# Fitting a nanobody to the helices of a transposase

A cysteine sits on a helix in the middle of this binding site, with leucines, valines and alanines nearby and polar side chains around them. It belongs to our target, an IS116/IS110/IS902 family transposase from Actinomycetes.

Target sequence: MQLQDNHQQLRTLANHAAPGLQELPGIGPVAAAIIVCAYSQAGRIRSEAAFAALGGVAPIPASSGNTTRHRLSRAGDRQLNRAFDIIVRTRMISDPTTRTYVARRTAEGMTTRETRRCLKRYVCRSVFRHLQAAA

Starting nanobody (VHH): EVQLVESGGGLVQPGGSLRLSCTASGMSGSIYIMGWYRQAPGNQRELAATILSGGGTYYADSVKGRFTISRDKNTVYLQMNSLKPEDTAVYYCHLLLISSSLRFSSYWGQGTQVTVSS

Here is the predicted structure of the unmutated complex.
Amino acid sequence: MQLQDNHQQLRTLANHAAPGLQELPGIGPVAAAIIVCAYSQAGRIRSEAAFAALGGVAPIPASSGNTTRHRLSRAGDRQLNRAFDIIVRTRMISDPTTRTYVARRTAEGMTTRETRRCLKRYVCRSVFRHLQAAA
Amino acid sequence: EVQLVESGGGLVQPGGSLRLSCTASGMSGSIYIMGWYRQAPGNQRELAATILSGGGTYYADSVKGRFTISRDKNTVYLQMNSLKPEDTAVYYCHLLLISSSLRFSSYWGQGTQVTVSS
């Protein structure tokens, strides 16, 4: 009677690749699958900085004399960046710790956009540490 | 349209070896997970081996050390060594694709019988 649907299959595969990853706030089966596929790519993800660069969440030097901005690197993995974005948006809605952080940063004068950028870097670091510890 | 074509099953004596292959055609996208599931008579279908598009591999405990999954482009292989009667099952190739819109689709092969018997 065990009909496995696509979500259960994806959850099972992601759990094999990264046990416990889906227990982190805001990480569902699709985001987990994207993360593990990106992390396993080329076997060259050796540092938090390399993973951040792949996900397009590393700070890009923006001072070129006449512009200051942060943008996604063209070399980054668009799907990994979107996975981080989905996780952050989910946490901002439903995670009490994240909501407290957002409230504090807003009171300190940060924009919502700046706050989301900080949260994405935090999520990337947290995910990398989880994946590294499971290896 | 995505198609999975399997081959390599058959009858073999205990201790023998078989190599399964599965070729996926009609794929689009760069994020995919391929693998082999198996289903013995009276049992539920269970994962045997998985390979990620990035190259990572994972195995069920019951086959670790005896089975090796590998991939060459769109073809995945399962090398099965030291086969036991308990490995008798229909083996299904599985492909999971994640599109650029973050939707996913699951595809199954027709199954190939592996029988390990004296």
């Amino acid at each position: 009677m065990q009909l496995q649907d696509n979500h259960q299959q994806l959850r099972t595969l992601a759990n094999h690749a990264a046990p416990g990853l889906q227990e982190l706030p805001g990480i569902g089966p699709v985001a987990a699958a994207i993360i593990v596929c990106a992390y396993s790519q080329a076997g060259r993800i050796r540092s938090e900085a390399a993973f951040a660069a792949l996900g397009g969440v590393a700070p890009i030097p923006a001072s070129s004399g006449n512009t200051t901005r942060h943008r996604l690197s063209r070399a980054g993995d668009r799907q990994l960046n979107r996975a981080f974005d989905i996780i952050v948006r989910t946490r901002m809605i439903s995670d009490p710790t994240t909501r407290t952080y957002v409230a504090r940063r807003t009171a300190e004068g940060m924009t919502t956009r700046e706050t989301r950028r900080c949260l994405k870097r935090y999520v990337c670091r947290s995910v990398f540490r989880h994946l590294q510890a499971a290896a | 349209e995505v198609q999975l074509v399997e081959s390599g099953g058959g009858l073999v004596q205990p201790g023998g070896s078989l190599r399964l292959s599965c070729t996926a055609s009609g794929m689009s996208g760069s994020i995919y997970i391929m693998g082999w599931y198996r289903q013995a008579p009276g049992n539920q279908r269970e994962l045997a081996a998985t390979i990620l598009s990035g190259g990572g591999t994972y195995y069920a405990d019951s086959v670790k050390g005896r089975f090796t999954i590998s991939r060459d482009k769109n073809t995945v292989y399962l090398q099965m060594n030291s086969l036991k009667p308990e490995d008798t099952a229909v083996y299904y190739c599985h492909l999971l694709l994640i599109s650029s819109s973050l939707r996913f689709s699951s595809y199954w092969g027709q199954g190939t019988q592996v029988t390990v018997s004296s």

The structures here are computed, and every effect on binding is a judgment drawn from a model's scoring of the interface, with nothing measured. Numbering runs sequentially along each chain and follows no antibody scheme.

At the start, the nanobody's CDR1 and CDR2 loops gather around the target's Cys37, while CDR3 reaches across to its Leu10, Val30 and Ile34. Each step makes substitutions in the incumbent, the best design so far.

## Step 1: Gly54Tyr

Gly54 in CDR2 only brushes the target's Cys37, Ser40, Gln41 and Ala42. What happens when it becomes a tyrosine?

Result: The variant scores far below the incumbent, and the model cannot place it reliably. The loop may need glycine's small size or backbone freedom.

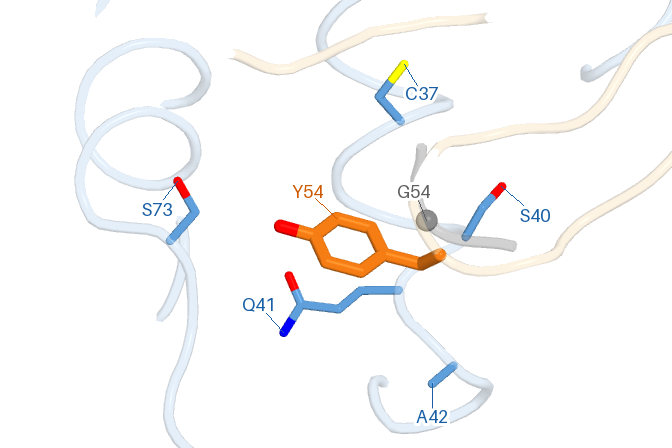
Gly54Tyr, with the old residue in gray, the new one in orange and target residues, including Cys37, Ser40 and Gln41, in blue. These views use one predicted model apiece and draw its polar contacts as dashes; only those that persist from model to model count as bonds in the text.

## Step 2: Ser100Asn

Ser100 in CDR3 makes a backbone hydrogen bond to target Arg82. How does asparagine compare?

Result: The two score about level, so the incumbent stays. The bond persists, and binder Leu96 picks up target Leu13. A backbone bond probably depends little on the side chain.

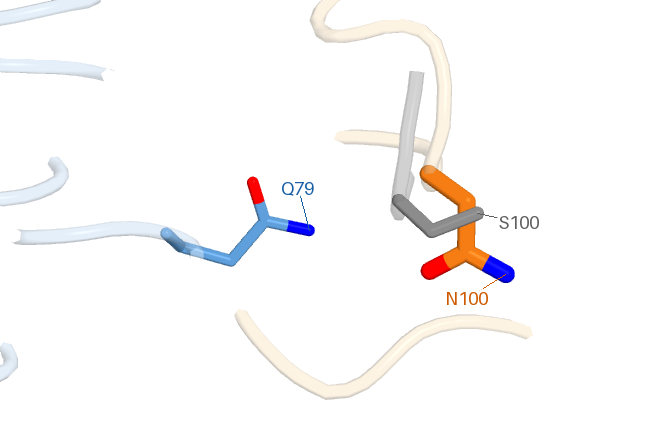
Ser100Asn beside target Gln79.

## Step 3: Tyr32Met + Gly54Thr

Tyr32 in CDR1 grazes target Cys37, as does Gly54 in CDR2. What do methionine and threonine do in their places?

Result: Predicted binding is much weaker, with no dependable arrangement of the complex. Losing glycine may be enough to explain this, though the methionine's share is unknown.

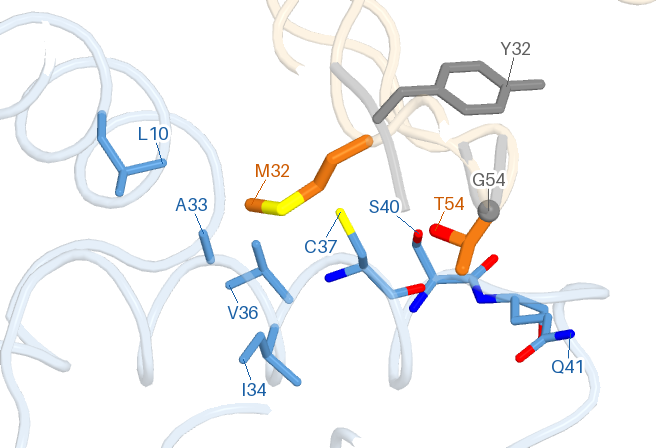
Tyr32Met + Gly54Thr laid onto the incumbent's pose, near target Cys37, Ser40 and Gln41.

## Step 4: Ser53Met + Gly54Lys

These CDR2 neighbors both make glancing contact with target Cys37. How do two long, flexible side chains fare?

Result: The pair scores below the incumbent, and its position on the target is uncertain. Gly54 is again a suspect, but the two effects cannot be separated.

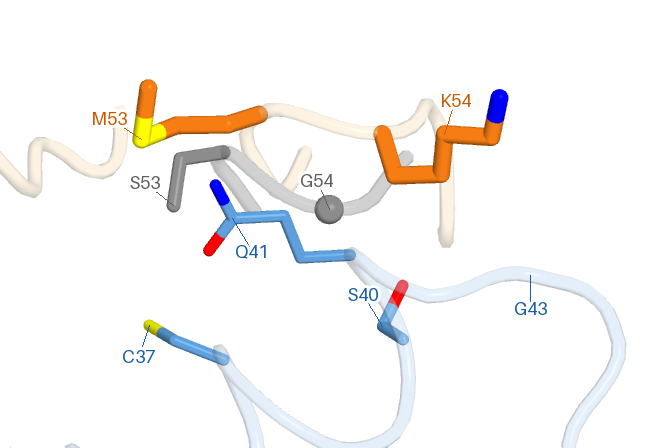
Ser53Met + Gly54Lys with target Cys37, Ser40 and Gln41.

## Step 5: Gly54Tyr + Ser100Tyr

Gly54 lies near target Ser40, and Ser100 has its backbone bond to target Arg82. What if both become tyrosine?

Result: This design is predicted to bind more weakly and has no trustworthy pose. The drop is smaller than with Gly54Tyr alone, for reasons the contacts cannot show.

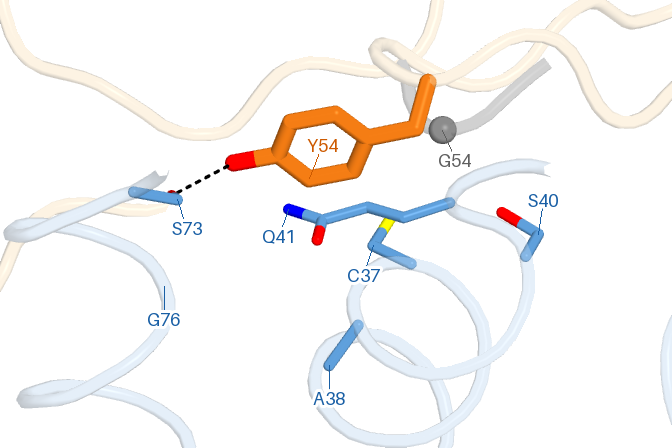
Gly54Tyr with target Cys37, Ser40, Gln41 and Ser73.

## Step 6: Ile33Leu

Ile33 in CDR1 rests against the target's Leu13 and Cys37. Does swapping it for its isomer matter?

Result: Leucine scores far below isoleucine, and the model loses confidence in the complex. Both are hydrophobic and equal in size, so the position of the side-chain branch probably matters.

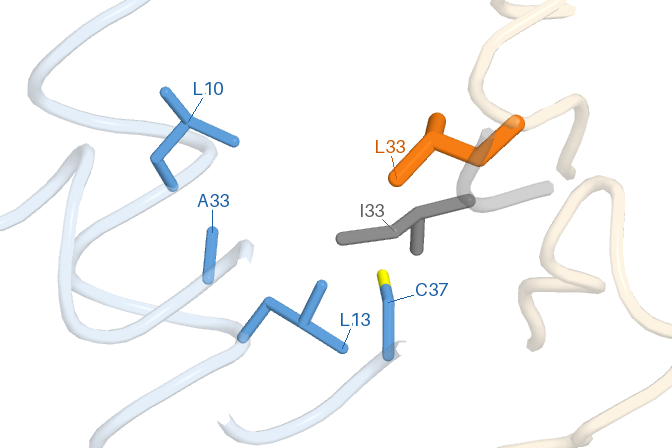
Ile33Leu among target Leu10, Leu13, Ala33 and Cys37.

## Step 7: Gly54Ser + Ser101Asn

Gly54 skims the target around Ser40, while Ser101 in CDR3 just reaches target Arg82. What comes of two modest polar substitutions?

Result: Expected binding weakens, and no clear placement emerges. Even serine may be unwelcome at position 54, although Asn101 could contribute.

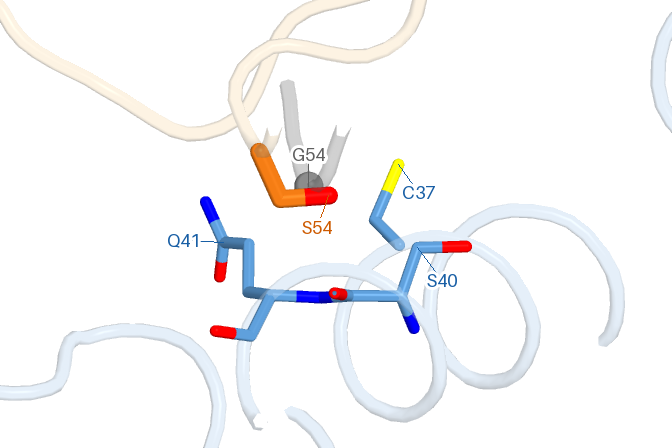
Gly54Ser next to target Cys37, Ser40 and Gln41.

## Step 8: Leu52Phe

Leu52 in CDR2 leans on the target's Val36 and Cys37. What does an aromatic ring do here?

Result: The variant scores above the incumbent and replaces it. Phe52 keeps both contacts and adds target Leu13 and Ala17, while binder Gly56 gains a backbone hydrogen bond to target Ser40. The broader ring likely fills the nonpolar space between two target helices more completely.

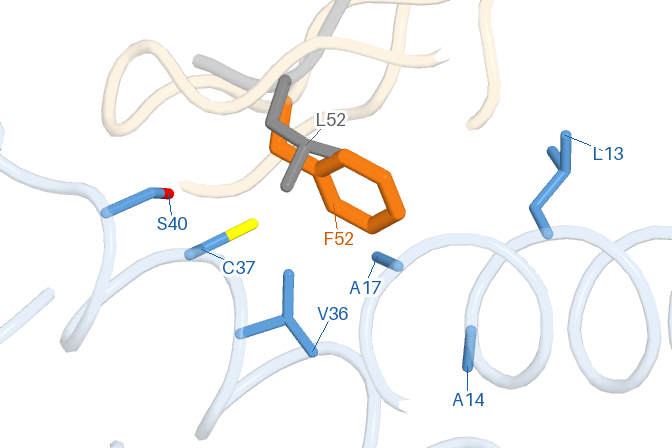
Leu52Phe with target Leu13, Ala17, Val36 and Cys37.

## Step 9: Ser28Thr + Ser100Pro

In the new incumbent, Ser28 in CDR1 has no lasting target contact, and Ser100 lightly touches target Gln79. What changes with threonine and proline?

Result: Predicted binding is essentially unchanged, and neither substitution is kept. Thr28 still has no steady partner, and Pro100 makes a backbone hydrogen bond to target Arg82. Neither side chain seems to carry much of the interface.

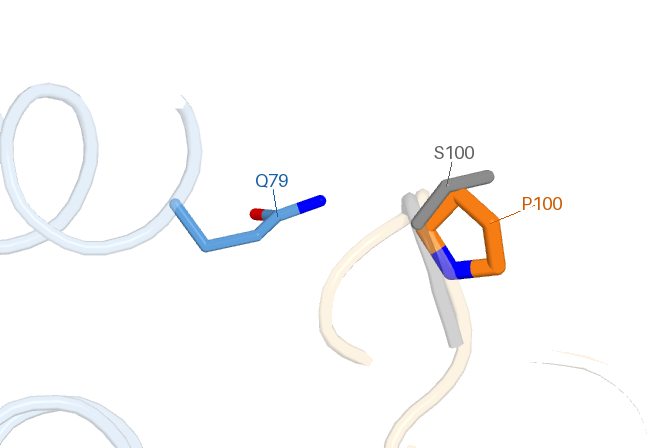
Ser100Pro beside target Gln79.

## Step 10: Ser99Tyr + Leu102Phe

In CDR3, Ser99 makes no consistent contact, while Leu102 lies against the target's Arg82 and Ile86. How does the loop do with two more aromatics?

Result: It is predicted to bind more tightly, and both substitutions carry forward. Phe102 keeps the old contacts and adds target Val30, Ala31, Ile34 and Ala83, while binder Ile98 regains its starting contact with Ile34. Tyr99 finds no stable partner, so the fit of Phe102 in this largely hydrophobic patch is the likelier cause, though it is not tested alone.

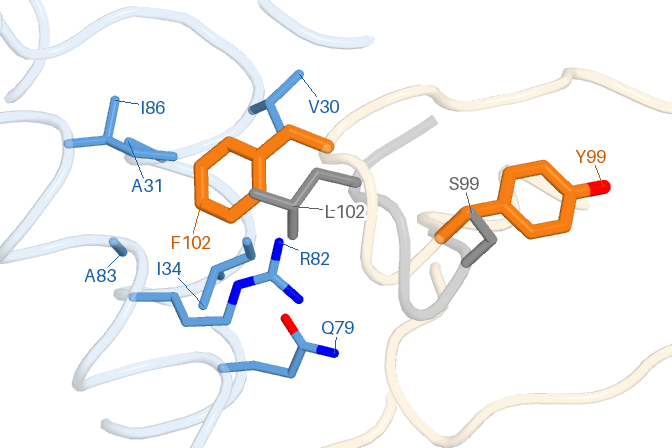
Ser99Tyr + Leu102Phe with target Val30, Ile34, Arg82 and Ile86.

## Step 11: Gly54Val

Gly54 still hovers near the target's Cys37, Ser40 and Gln41. How does valine behave in this background?

Result: It scores below the incumbent. Val54 presses on target Ser40 and Gln41, but Phe52 loses target Leu13 and Gly56 loses its bond to Ser40. The added side chain appears to nudge CDR2 away from more useful contacts.

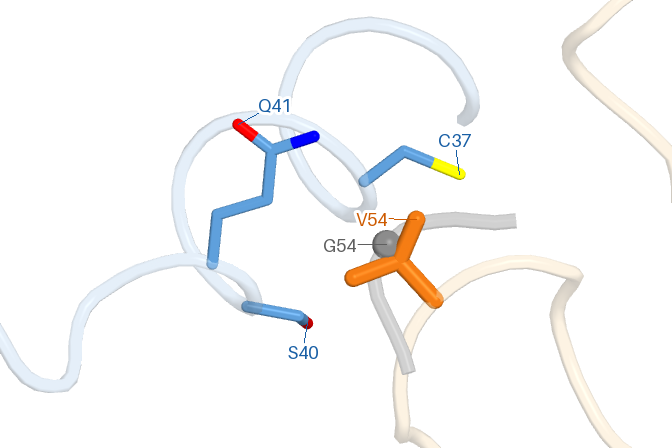
Gly54Val with target Cys37, Ser40 and Gln41.

## Step 12: Gly55Tyr + Ser106Lys

Gly55 in CDR2 scarcely meets target Ser40, and Ser106 in CDR3 sits against target Asn6. What follows from enlarging both?

Result: The design falls far below the incumbent. Tyr55 contacts target Ser40, Gln41 and Ala42, and Lys106 hydrogen-bonds to target Gln9. However, Ile33 loses target Leu13, and Gly56's bond to Ser40 goes. The new, mostly polar contacts may come at the expense of central packing.

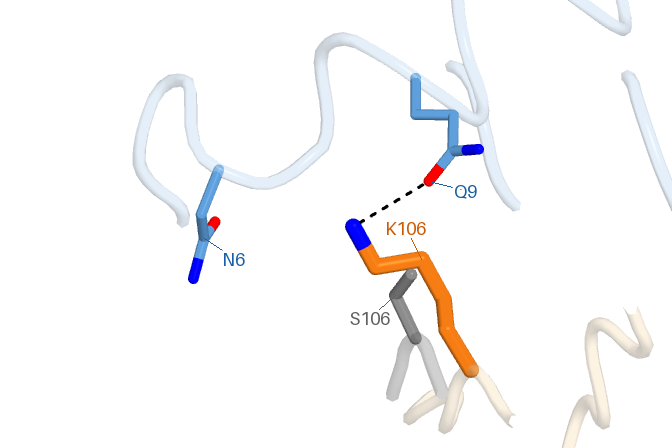
Ser106Lys with target Asn6 and Gln9.

## Step 13: Ile31Val + Ile98Lys

Ile31 in CDR1 touches the target's Ile34, Cys37 and Gln79, and Ile98 in CDR3 also meets Ile34. What if one shrinks and the other takes a charge?

Result: Much weaker binding is predicted, and the pose is unresolved. Lysine is plausibly costly against a hydrophobic surface, and valine may give up some packing too.

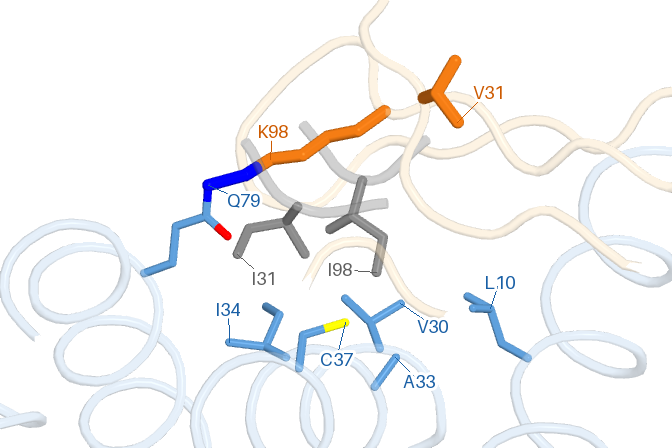
Ile31Val + Ile98Lys around target Ile34, Cys37 and Gln79.

## Step 14: Gly54Ile + Phe102Pro

Gly54 remains close to target Ser40, and Phe102 covers the target patch around Val30, Ile34 and Ile86. How do isoleucine and proline compare?

Result: They score below the incumbent. Pro102 retains only a faint touch on target Val30. Ile54 meets target Ser40 and Gln41, with the same CDR2 losses seen for valine. Either substitution could account for the drop, despite a new backbone hydrogen bond between Tyr99 and target Gln79.

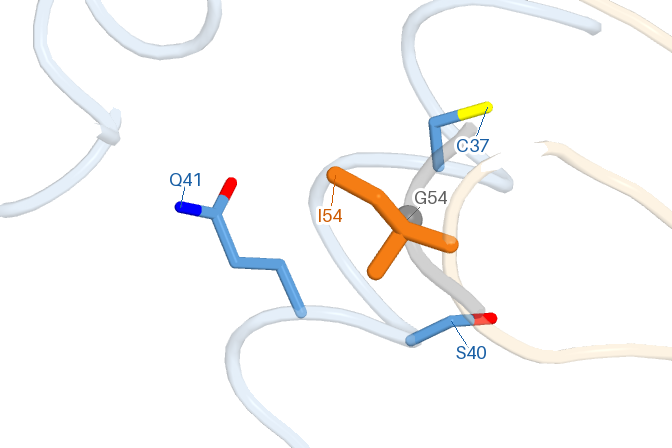
Gly54Ile with target Cys37, Ser40 and Gln41.

## Step 15: Phe104Trp

Phe104 in CDR3 nestles among the target's Asn6, His7, Leu10 and Val30. What does a larger ring system do?

Result: Tryptophan is predicted to bind more weakly. It keeps target His7 and Val30 but loses Asn6 and Leu10, suggesting that it cannot settle where phenylalanine does.

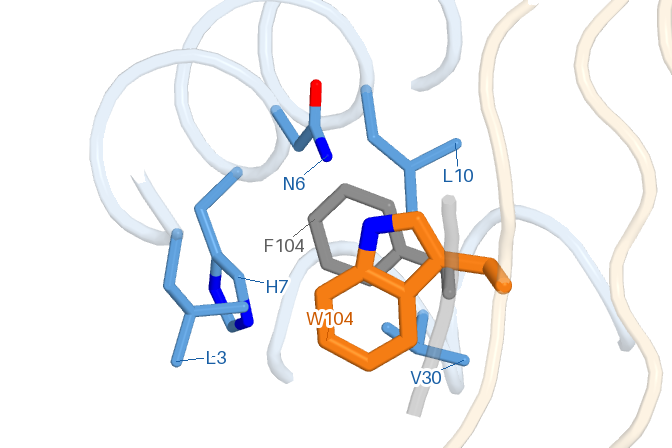
Phe104Trp among target Asn6, His7, Leu10 and Val30.

## Step 16: Ile33Lys + Phe104Trp

Ile33 rests on target Leu13, and Phe104 on the target patch around Leu10. What happens when a lysine accompanies the tryptophan?

Result: The variant scores far below the incumbent and cannot be positioned with confidence. The drop exceeds that of Phe104Trp alone, consistent with position 33 needing isoleucine's shape and nonpolar character.

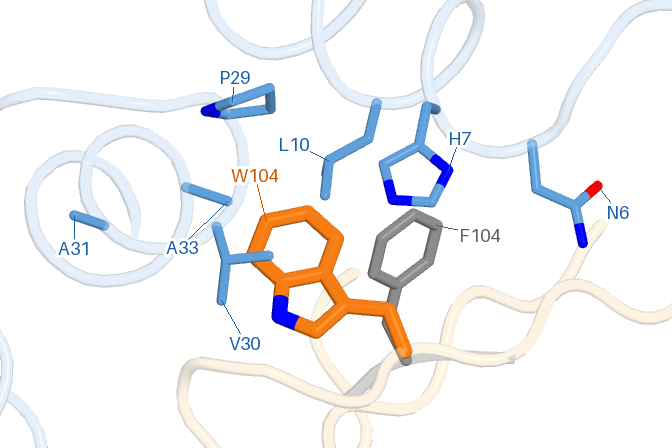
Phe104Trp laid onto the incumbent's pose, with target Asn6, His7, Leu10 and Val30.

## Step 17: Phe52Trp + Ile98Trp

Phe52 spans the target's Leu13, Ala17, Val36 and Cys37, while Ile98 contacts its Ile34. How does tryptophan fare at both positions?

Result: Modelled binding weakens. Trp52 adds target Ala14 and Ala33, and Trp98 trades target Ile34 for Leu10 and Ala33. Among other shifts, binder Thr50 loses target Leu13, and Tyr58 moves from target His16 to Ala17 and Val36. The extra bulk may displace neighbors, but neither tryptophan can be singled out.

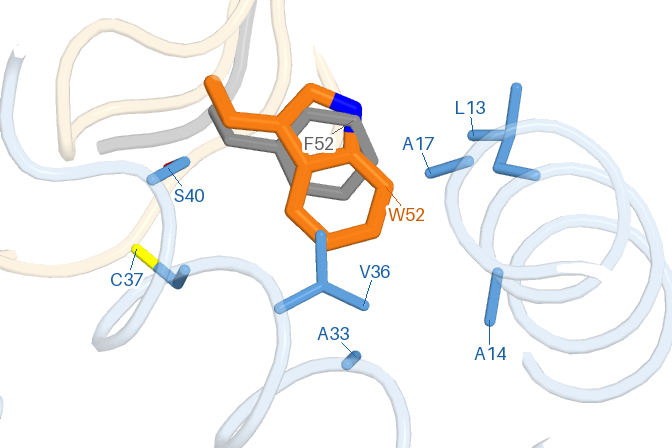
Phe52Trp with target Leu13, Ala14, Ala17, Ala33, Val36 and Cys37.

## Step 18: Gly56Phe + Leu96Val

Gly56 in CDR2 has a backbone hydrogen bond to target Ser40, and Leu96 in CDR3 lies against target Leu10. What if the first grows and the second shrinks?

Result: The pair scores above the incumbent and is kept. Phe56 gives up the bond and settles against target His16, Ala17 and Val36, while Val96 only skims target Leu10 and Leu13. Gly54 now makes the backbone bond to Ser40, and binder Ser30 hydrogen-bonds to target Ser73. The new aromatic packing is a plausible cause, though neither substitution is tested separately.

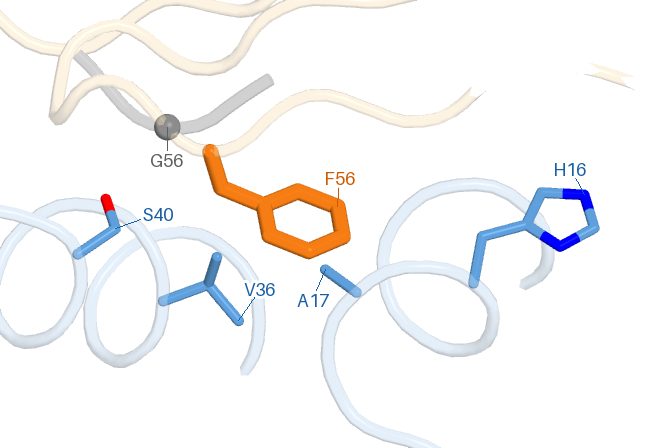
Gly56Phe with target His16, Ala17, Val36 and Ser40.

## Leu52Phe + Gly56Phe + Leu96Val + Ser99Tyr + Leu102Phe

The best design overall combines steps 8, 10 and 18. It scores far above the starting nanobody, and its interface is predicted with confidence.

Final sequence: EVQLVESGGGLVQPGGSLRLSCTASGMSGSIYIMGWYRQAPGNQRELAATIFSGGFTYYADSVKGRFTISRDKNTVYLQMNSLKPEDTAVYYCHLVLIYSSFRFSSYWGQGTQVTVSS

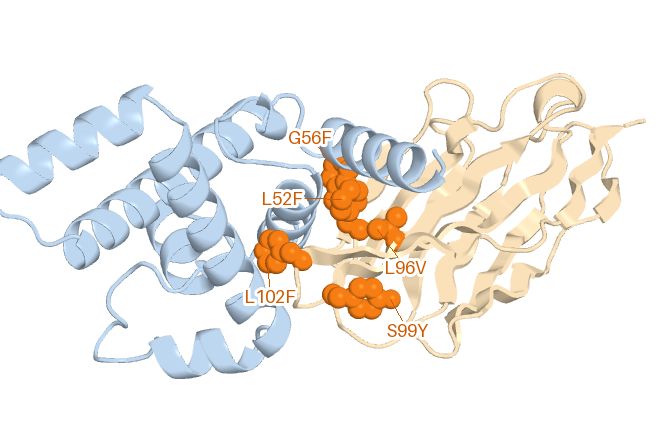
The final complex, with the target in pale blue, the binder in pale orange and the side chains that differ from the start as orange spheres.

## What this target wants from a binder

The predictions favor well-fitted hydrophobic side chains against the target's helices. Binder Phe52 bridges target Leu13 and Cys37, Phe56 covers target His16, Ala17 and Val36, and Phe102 fills the patch between target Val30, Ile34 and Ile86. Phe104 sits by target His7 and Leu10. Single substitutions support phenylalanine at 52 and 104, while the evidence at 56 and 102 comes from pairs.

They also favor keeping the binder's Ile33 on target Leu13 and, less certainly, Ile31 and Ile98 on target Ile34. Polar contacts complete the modelled interface, including hydrogen bonds from binder Tyr37 and His94 to target Gln9. Binder position 100 tolerates asparagine or proline.

The predictions argue against replacing the binder's Gly54, since every variant that does so scores lower. They also disfavor lysine in place of the interface isoleucines, tryptophan at 104, and the tryptophan pair at 52 and 98. Added bulk appears to help when it reaches nonpolar target surface and leaves the central packing in place.